# A minibinder for a stress-response A/B barrel domain-containing protein

Our target was a stress-response A/B barrel domain-containing protein from leotiomyceta.

Target sequence: MQEDVSGDVRDRLITSSPSSPRDQQHPFTITNTRYDNLHKALVPQEEVKAICDAMLGLKEKCIQPTSQQQYVKSMVGGLENSPEGLQDGITHVFVAEFESAEDREYYLHKDPAHLAFVQEAGKVALKVRVVDFTPGAF

Starting binder: MFRIEVRYNRRSGWIIVELRDPDGEELGEFPYYAGEDSTPDSVIANLKEWLERFEISPEEIRRLLREALEEVEEILA

Every structure and binding effect here came from computation, and none is an experimental finding.

## Strand 3 and helix 1

We began with E29Q/E49Y/R53Q/F54V in the binder: a probable large impairment against the starting design, our first reference. Glu29 and Arg53 had formed salt bridges with the target's Arg129 and Glu47, and Phe54 had rested on its Leu126. Both charges and that ring went together, and no reliable pose emerged.

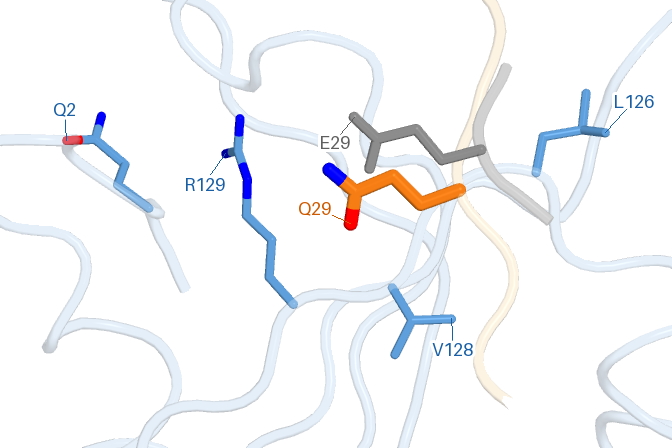
E29Q near the target's Leu126, Val128 and Arg129, with the old side chain gray, the new one orange and target residues blue. Each close-up shows one of several predicted models, with close polar atoms joined by dashes; the text goes by what most predictions agree on, which may be fewer bonds.

According to the prediction, E29R/R53W made the binder much worse at holding the target. The complex could not be modelled with confidence. Arg29 would have put a positive charge near the target's Arg129, so repulsion was a plausible contributor.

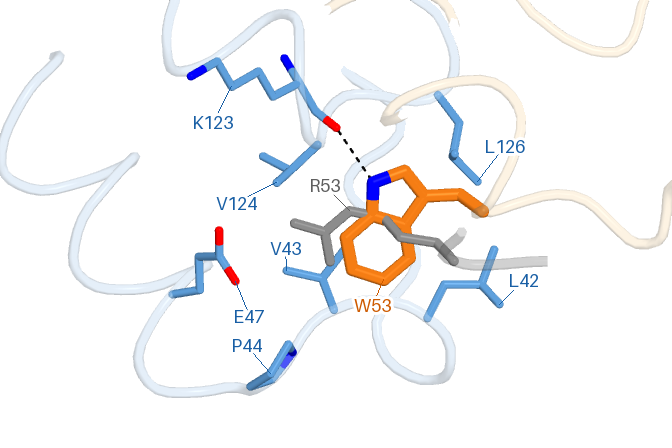
R53W beside the target's Val43, Glu47 and Lys123.

The N9Y/I16L/E29N/R53W variant was predicted to bind about as well as the reference. In a shifted pose, Trp53 traded the salt bridge for packing against the target's Leu42, Val43, Pro44, Val124 and Leu126. Asn29 kept the backbone pairing with target Leu126 and reached Lys127 and Val128, while the binder's Pro31 left target Gly122. Positions 9 and 16 made no lasting contact. So tryptophan could fit at 53, which cast more suspicion on Arg29 in the previous round.

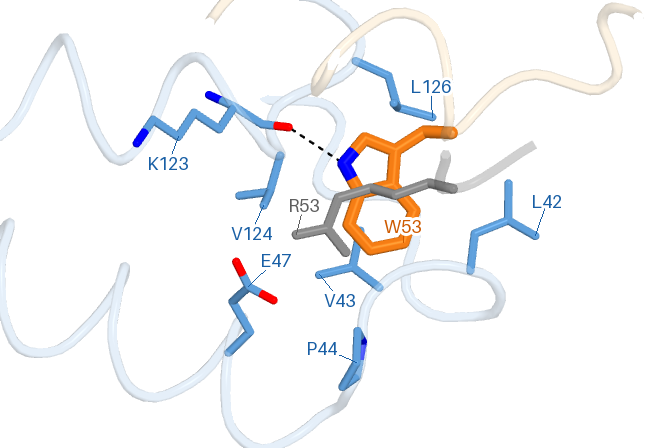
R53W with the target's Leu42, Val43, Pro44, Val124 and Leu126.

With D23N/S42T/N46D/R53K introduced, predicted affinity fell. Binder positions 23 and 42 had been outside the interface, but Asn46 and Arg53 had both engaged the target's Lys123. Keeping a positive charge at 53 did not suffice here, and with the pose uncertain, no single mutation could be blamed.

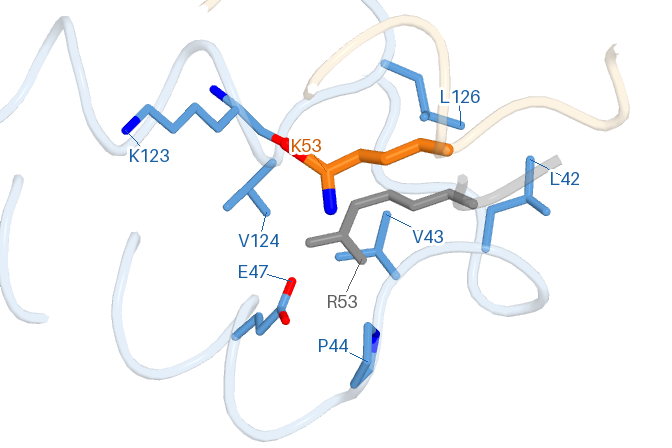
R53K near the target's Glu47 and Lys123.

## Strand 2 and its neighbours

Next came W14R/I16A, probably far looser than the reference. Trp14 had covered the target's Val118, a nonpolar surface ill suited to arginine. Ile16 had no regular contact, though shrinking it might have weakened the binder's own sheet. No convincing complex was found.

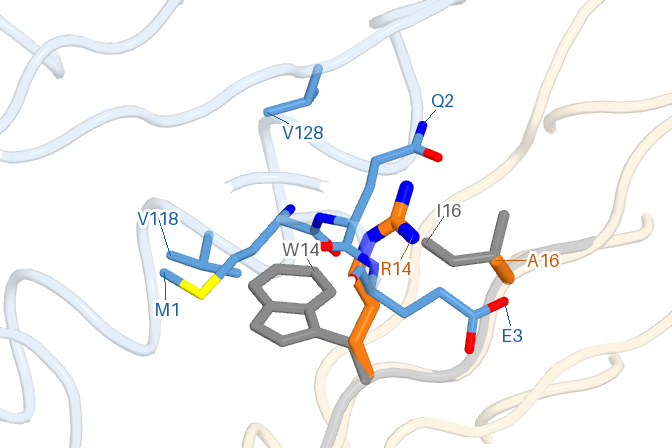
W14R/I16A laid onto the earlier design's pose, with the target's Val118 and Val128.

For R7H/Y33Q/R53A/F54I, the computed verdict was an impaired binder. Arg7 had not engaged the target, but the rings of Tyr33 and Phe54 had lain against its Leu115 and Leu126. Losing both, along with the Arg53 salt bridge, may explain why the binder had no dependable placement.

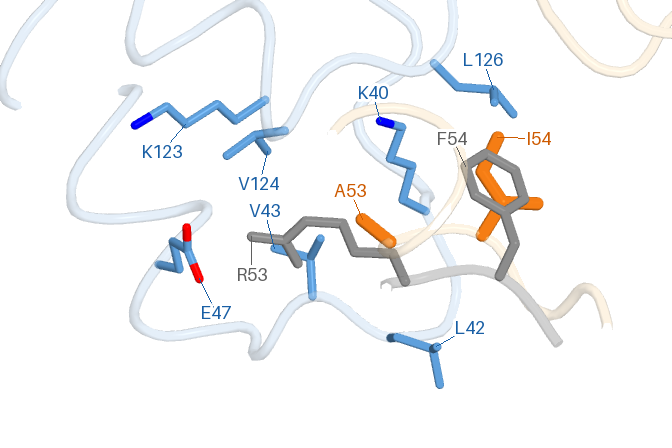
R53A/F54I near the target's Leu42, Glu47 and Leu126.

## Position 53 and the strand edge

Y33M/R53E was a probable severe impairment, and its pose was unresolved. Glu53 would have faced the like charge of the target's Glu47, although losing the Tyr33 ring from target Leu115 could also have mattered.

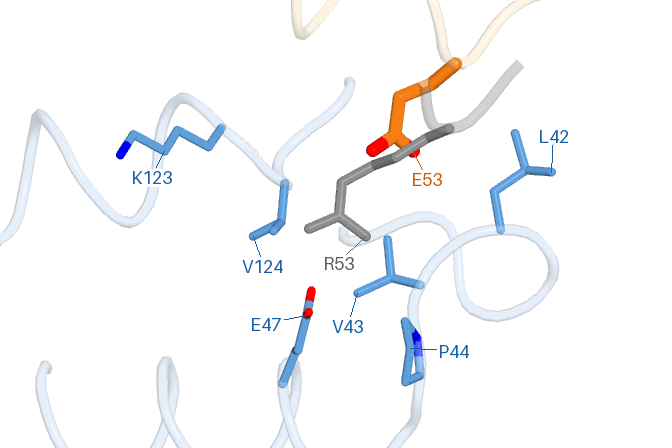
R53E beside the target's Glu47 and Lys123.

The prediction had R53H making the binder better at holding the target, and it became the reference. Histidine gave up the salt bridge to target Glu47, kept the hydrogen bond to the Lys123 backbone, and settled against Val43 and Val124. This mutation came alone, so we could infer that a compact, polar ring suited this partly nonpolar site better than a long, charged chain.

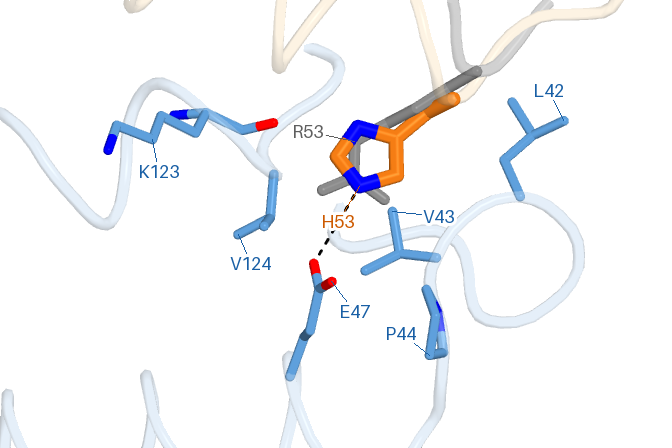
R53H with the target's Val43, Lys123 and Val124.

The R20Y/P31Y variant was a stronger predicted binder than that reference, and replaced it. Pro31 had leaned on the target's Gly122; Tyr31 lay against Lys127 and Val128 and hydrogen bonded to the Val128 backbone and Arg129. The pose moved, and His53 lost target Val124. Position 20 made no persistent contact before or after, so Tyr31 was the likelier source of the gain, though it was not isolated.

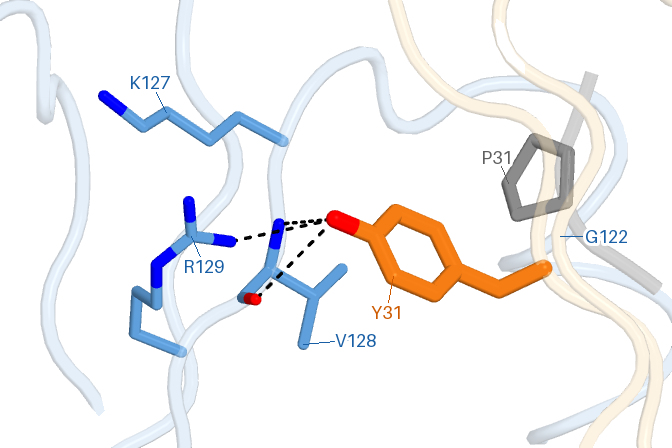
P31Y with the target's Gly122, Lys127, Val128 and Arg129.

## Helix 1 and the surrounding loops

With E49P introduced, predicted affinity fell steeply, and no credible pose remained. In the reference, Glu49 had packed and formed a salt bridge with the target's Lys123. Proline removed that side chain and a backbone hydrogen-bond donor, probably disturbing the binder's helix 1.

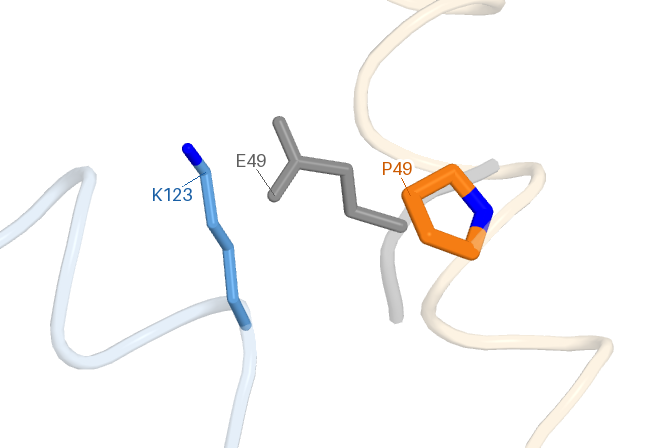
E49P beside the target's Lys123.

Then came V17F/Y31P/N46D/H53K, probably much looser than the reference, with no trustworthy pose. It removed Tyr31 and also His53, which by now touched the target's Leu42 and Val43 and hydrogen bonded to Glu47. Those losses seemed reason enough, but changing Asn46, beside target Lys123, or the noncontacting Val17 could have added to them.

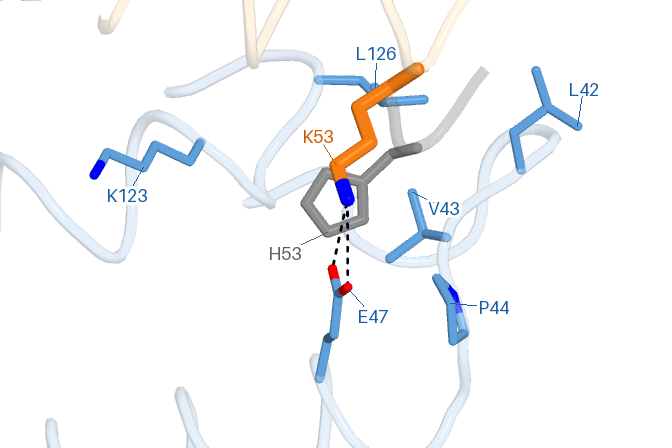
H53K near the target's Leu42, Val43, Glu47 and Lys123.

For E25D/Y33V/N46Y/E55P, the computed verdict was a heavily impaired binder. Val33 left the target's Leu115 for Val118 and Gln119, and the binder's Tyr46 and Tyr32 also reached Gln119. Positions 25 and 55 grazed the target at most. The new contacts did not explain the drop; losing the ring on Leu115, or straining a loop with proline, might have.

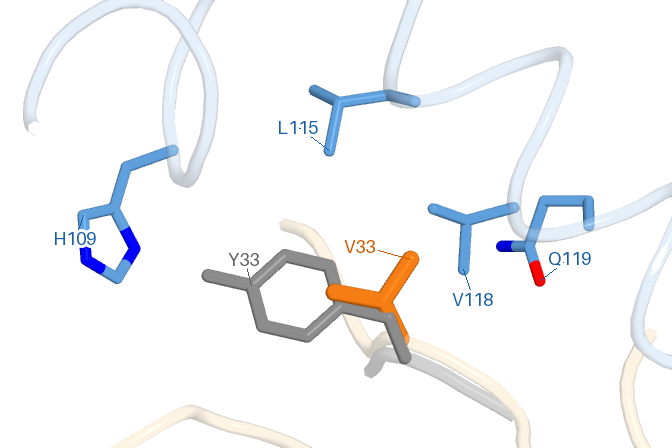
Y33V with the target's Leu115, Val118 and Gln119.

V43I in the binder was a probable wash, so the reference stayed. Neither side chain held a contact with the target. The pose shifted and Asn46 gained a hydrogen bond to the backbone of target Gln119, without evident benefit.

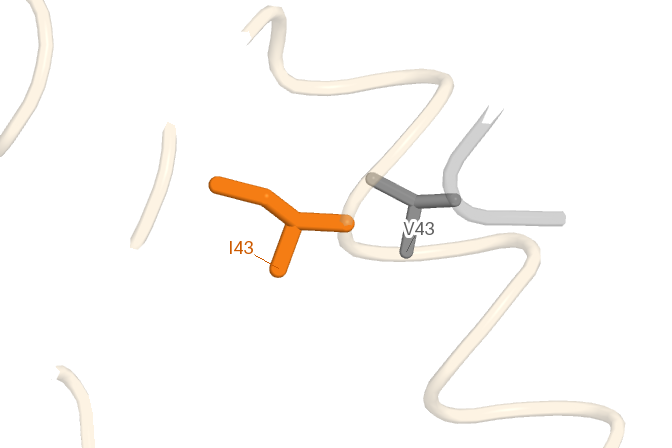
V43I, with no target residue close enough to be drawn.

By the prediction, E26M/F54L left the binder far worse at holding the target, its position in doubt. Glu26 had been off the interface, whereas Phe54 had spanned the target's Leu42 and Leu126. Leucine perhaps could not fill that space, consistent with the earlier valine and isoleucine variants, though each carried other mutations.

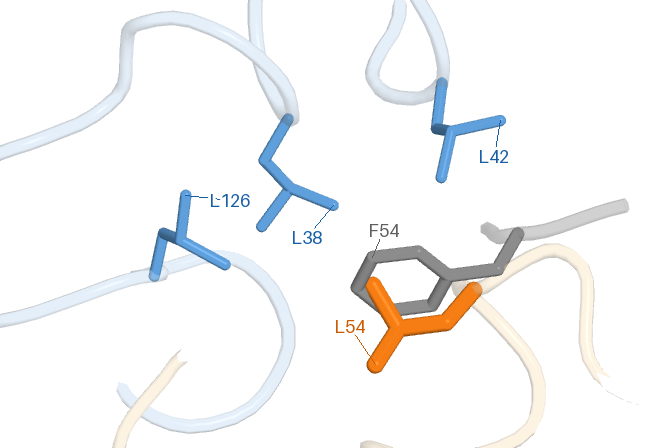
F54L near the target's Leu38, Leu42 and Leu126.

The R10E/G35T/E49Q/L69R variant was a stronger binder in the prediction and became the reference. Gln49 still lay against the target's Lys123 but without the salt bridge, and the other three positions had no stable contact. The contacts did not account for the gain, but they suggested that this salt bridge was dispensable.

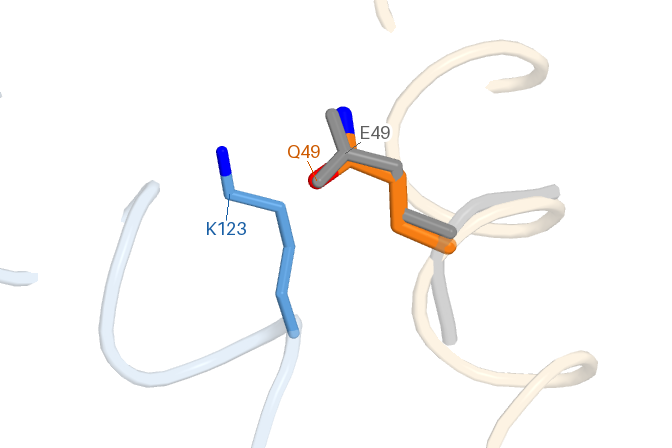
E49Q beside the target's Lys123.

## Strand 3 and the outer surface

With Y31R introduced, predicted affinity fell. In a shifted pose, arginine still touched the target's Val128 but lost tyrosine's packing on Lys127 and its hydrogen bonds to Val128 and Arg129. This single mutation supported a real role for Tyr31, and a positive charge probably sat poorly beside those basic residues.

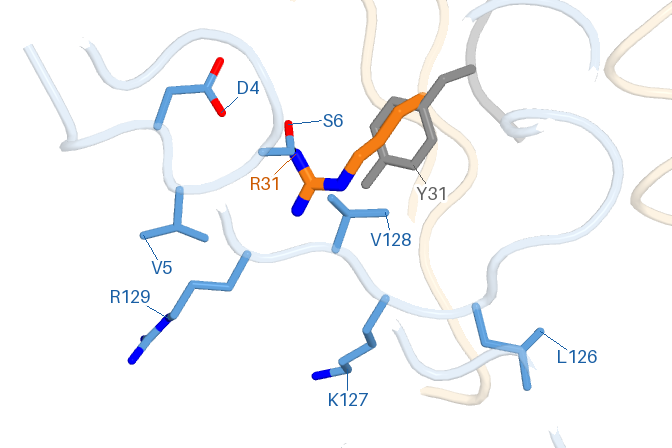
Y31R with the target's Lys127, Val128 and Arg129.

E36P/E70R was probably indistinguishable from the reference and was not kept. Neither position engaged the target before or after, and this loop, unlike position 49 in the helix, seemed to tolerate proline.

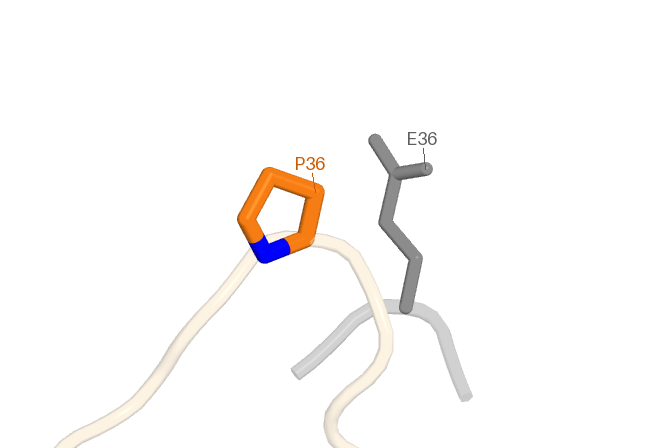
E36P, with no target residue near enough to be shown.

## The whole interface

The best design combined R53H, R20Y/P31Y and R10E/G35T/E49Q/L69R. It was predicted to bind far better than the start, with a confidently modelled interface.

Final binder: MFRIEVRYNERSGWIIVELYDPDGEELGEFYYYATEDSTPDSVIANLKQWLEHFEISPEEIRRLLREAREEVEEILA

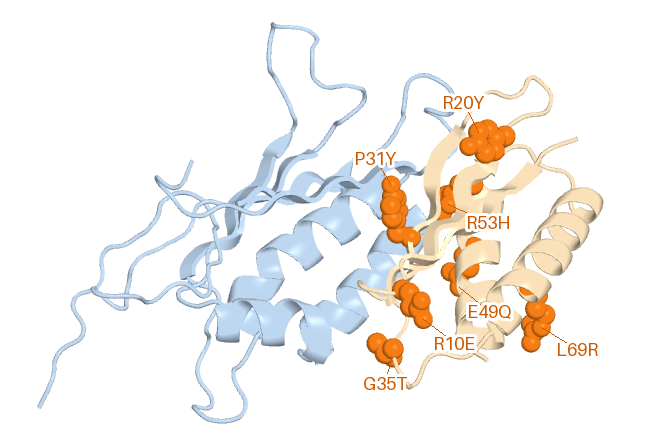
The final complex, with the target pale blue, the binder pale orange and side chains that differ from the start as orange spheres.

So what did this target want? The predictions favored a binder strand running along its Leu126 to Arg129 edge, with backbone pairing from position 29 and a tyrosine at 31 that both packed and hydrogen bonded. They favored a ring with a hydrogen-bond donor at 53: histidine, between the target's Val43, Glu47 and Lys123, did best, and tryptophan was tolerated in one setting.

Aromatic residues covered the nonpolar patches: Trp14 on the target's Val118, Tyr33 on Leu115, Trp50 and Phe54 on Leu126, and Phe30 on Gly122. Neutral, polar Asn46 and Gln49 served beside target Lys123.

The predictions argued against proline at 49 and arginine at 31. Less firmly, since the mutations came in groups, they disfavored arginine at 29, glutamate or lysine at 53, and giving up the rings at 14, 33 or 54. Overall, they favored close-fitting rings with well-placed hydrogen bonds over preserving salt bridges.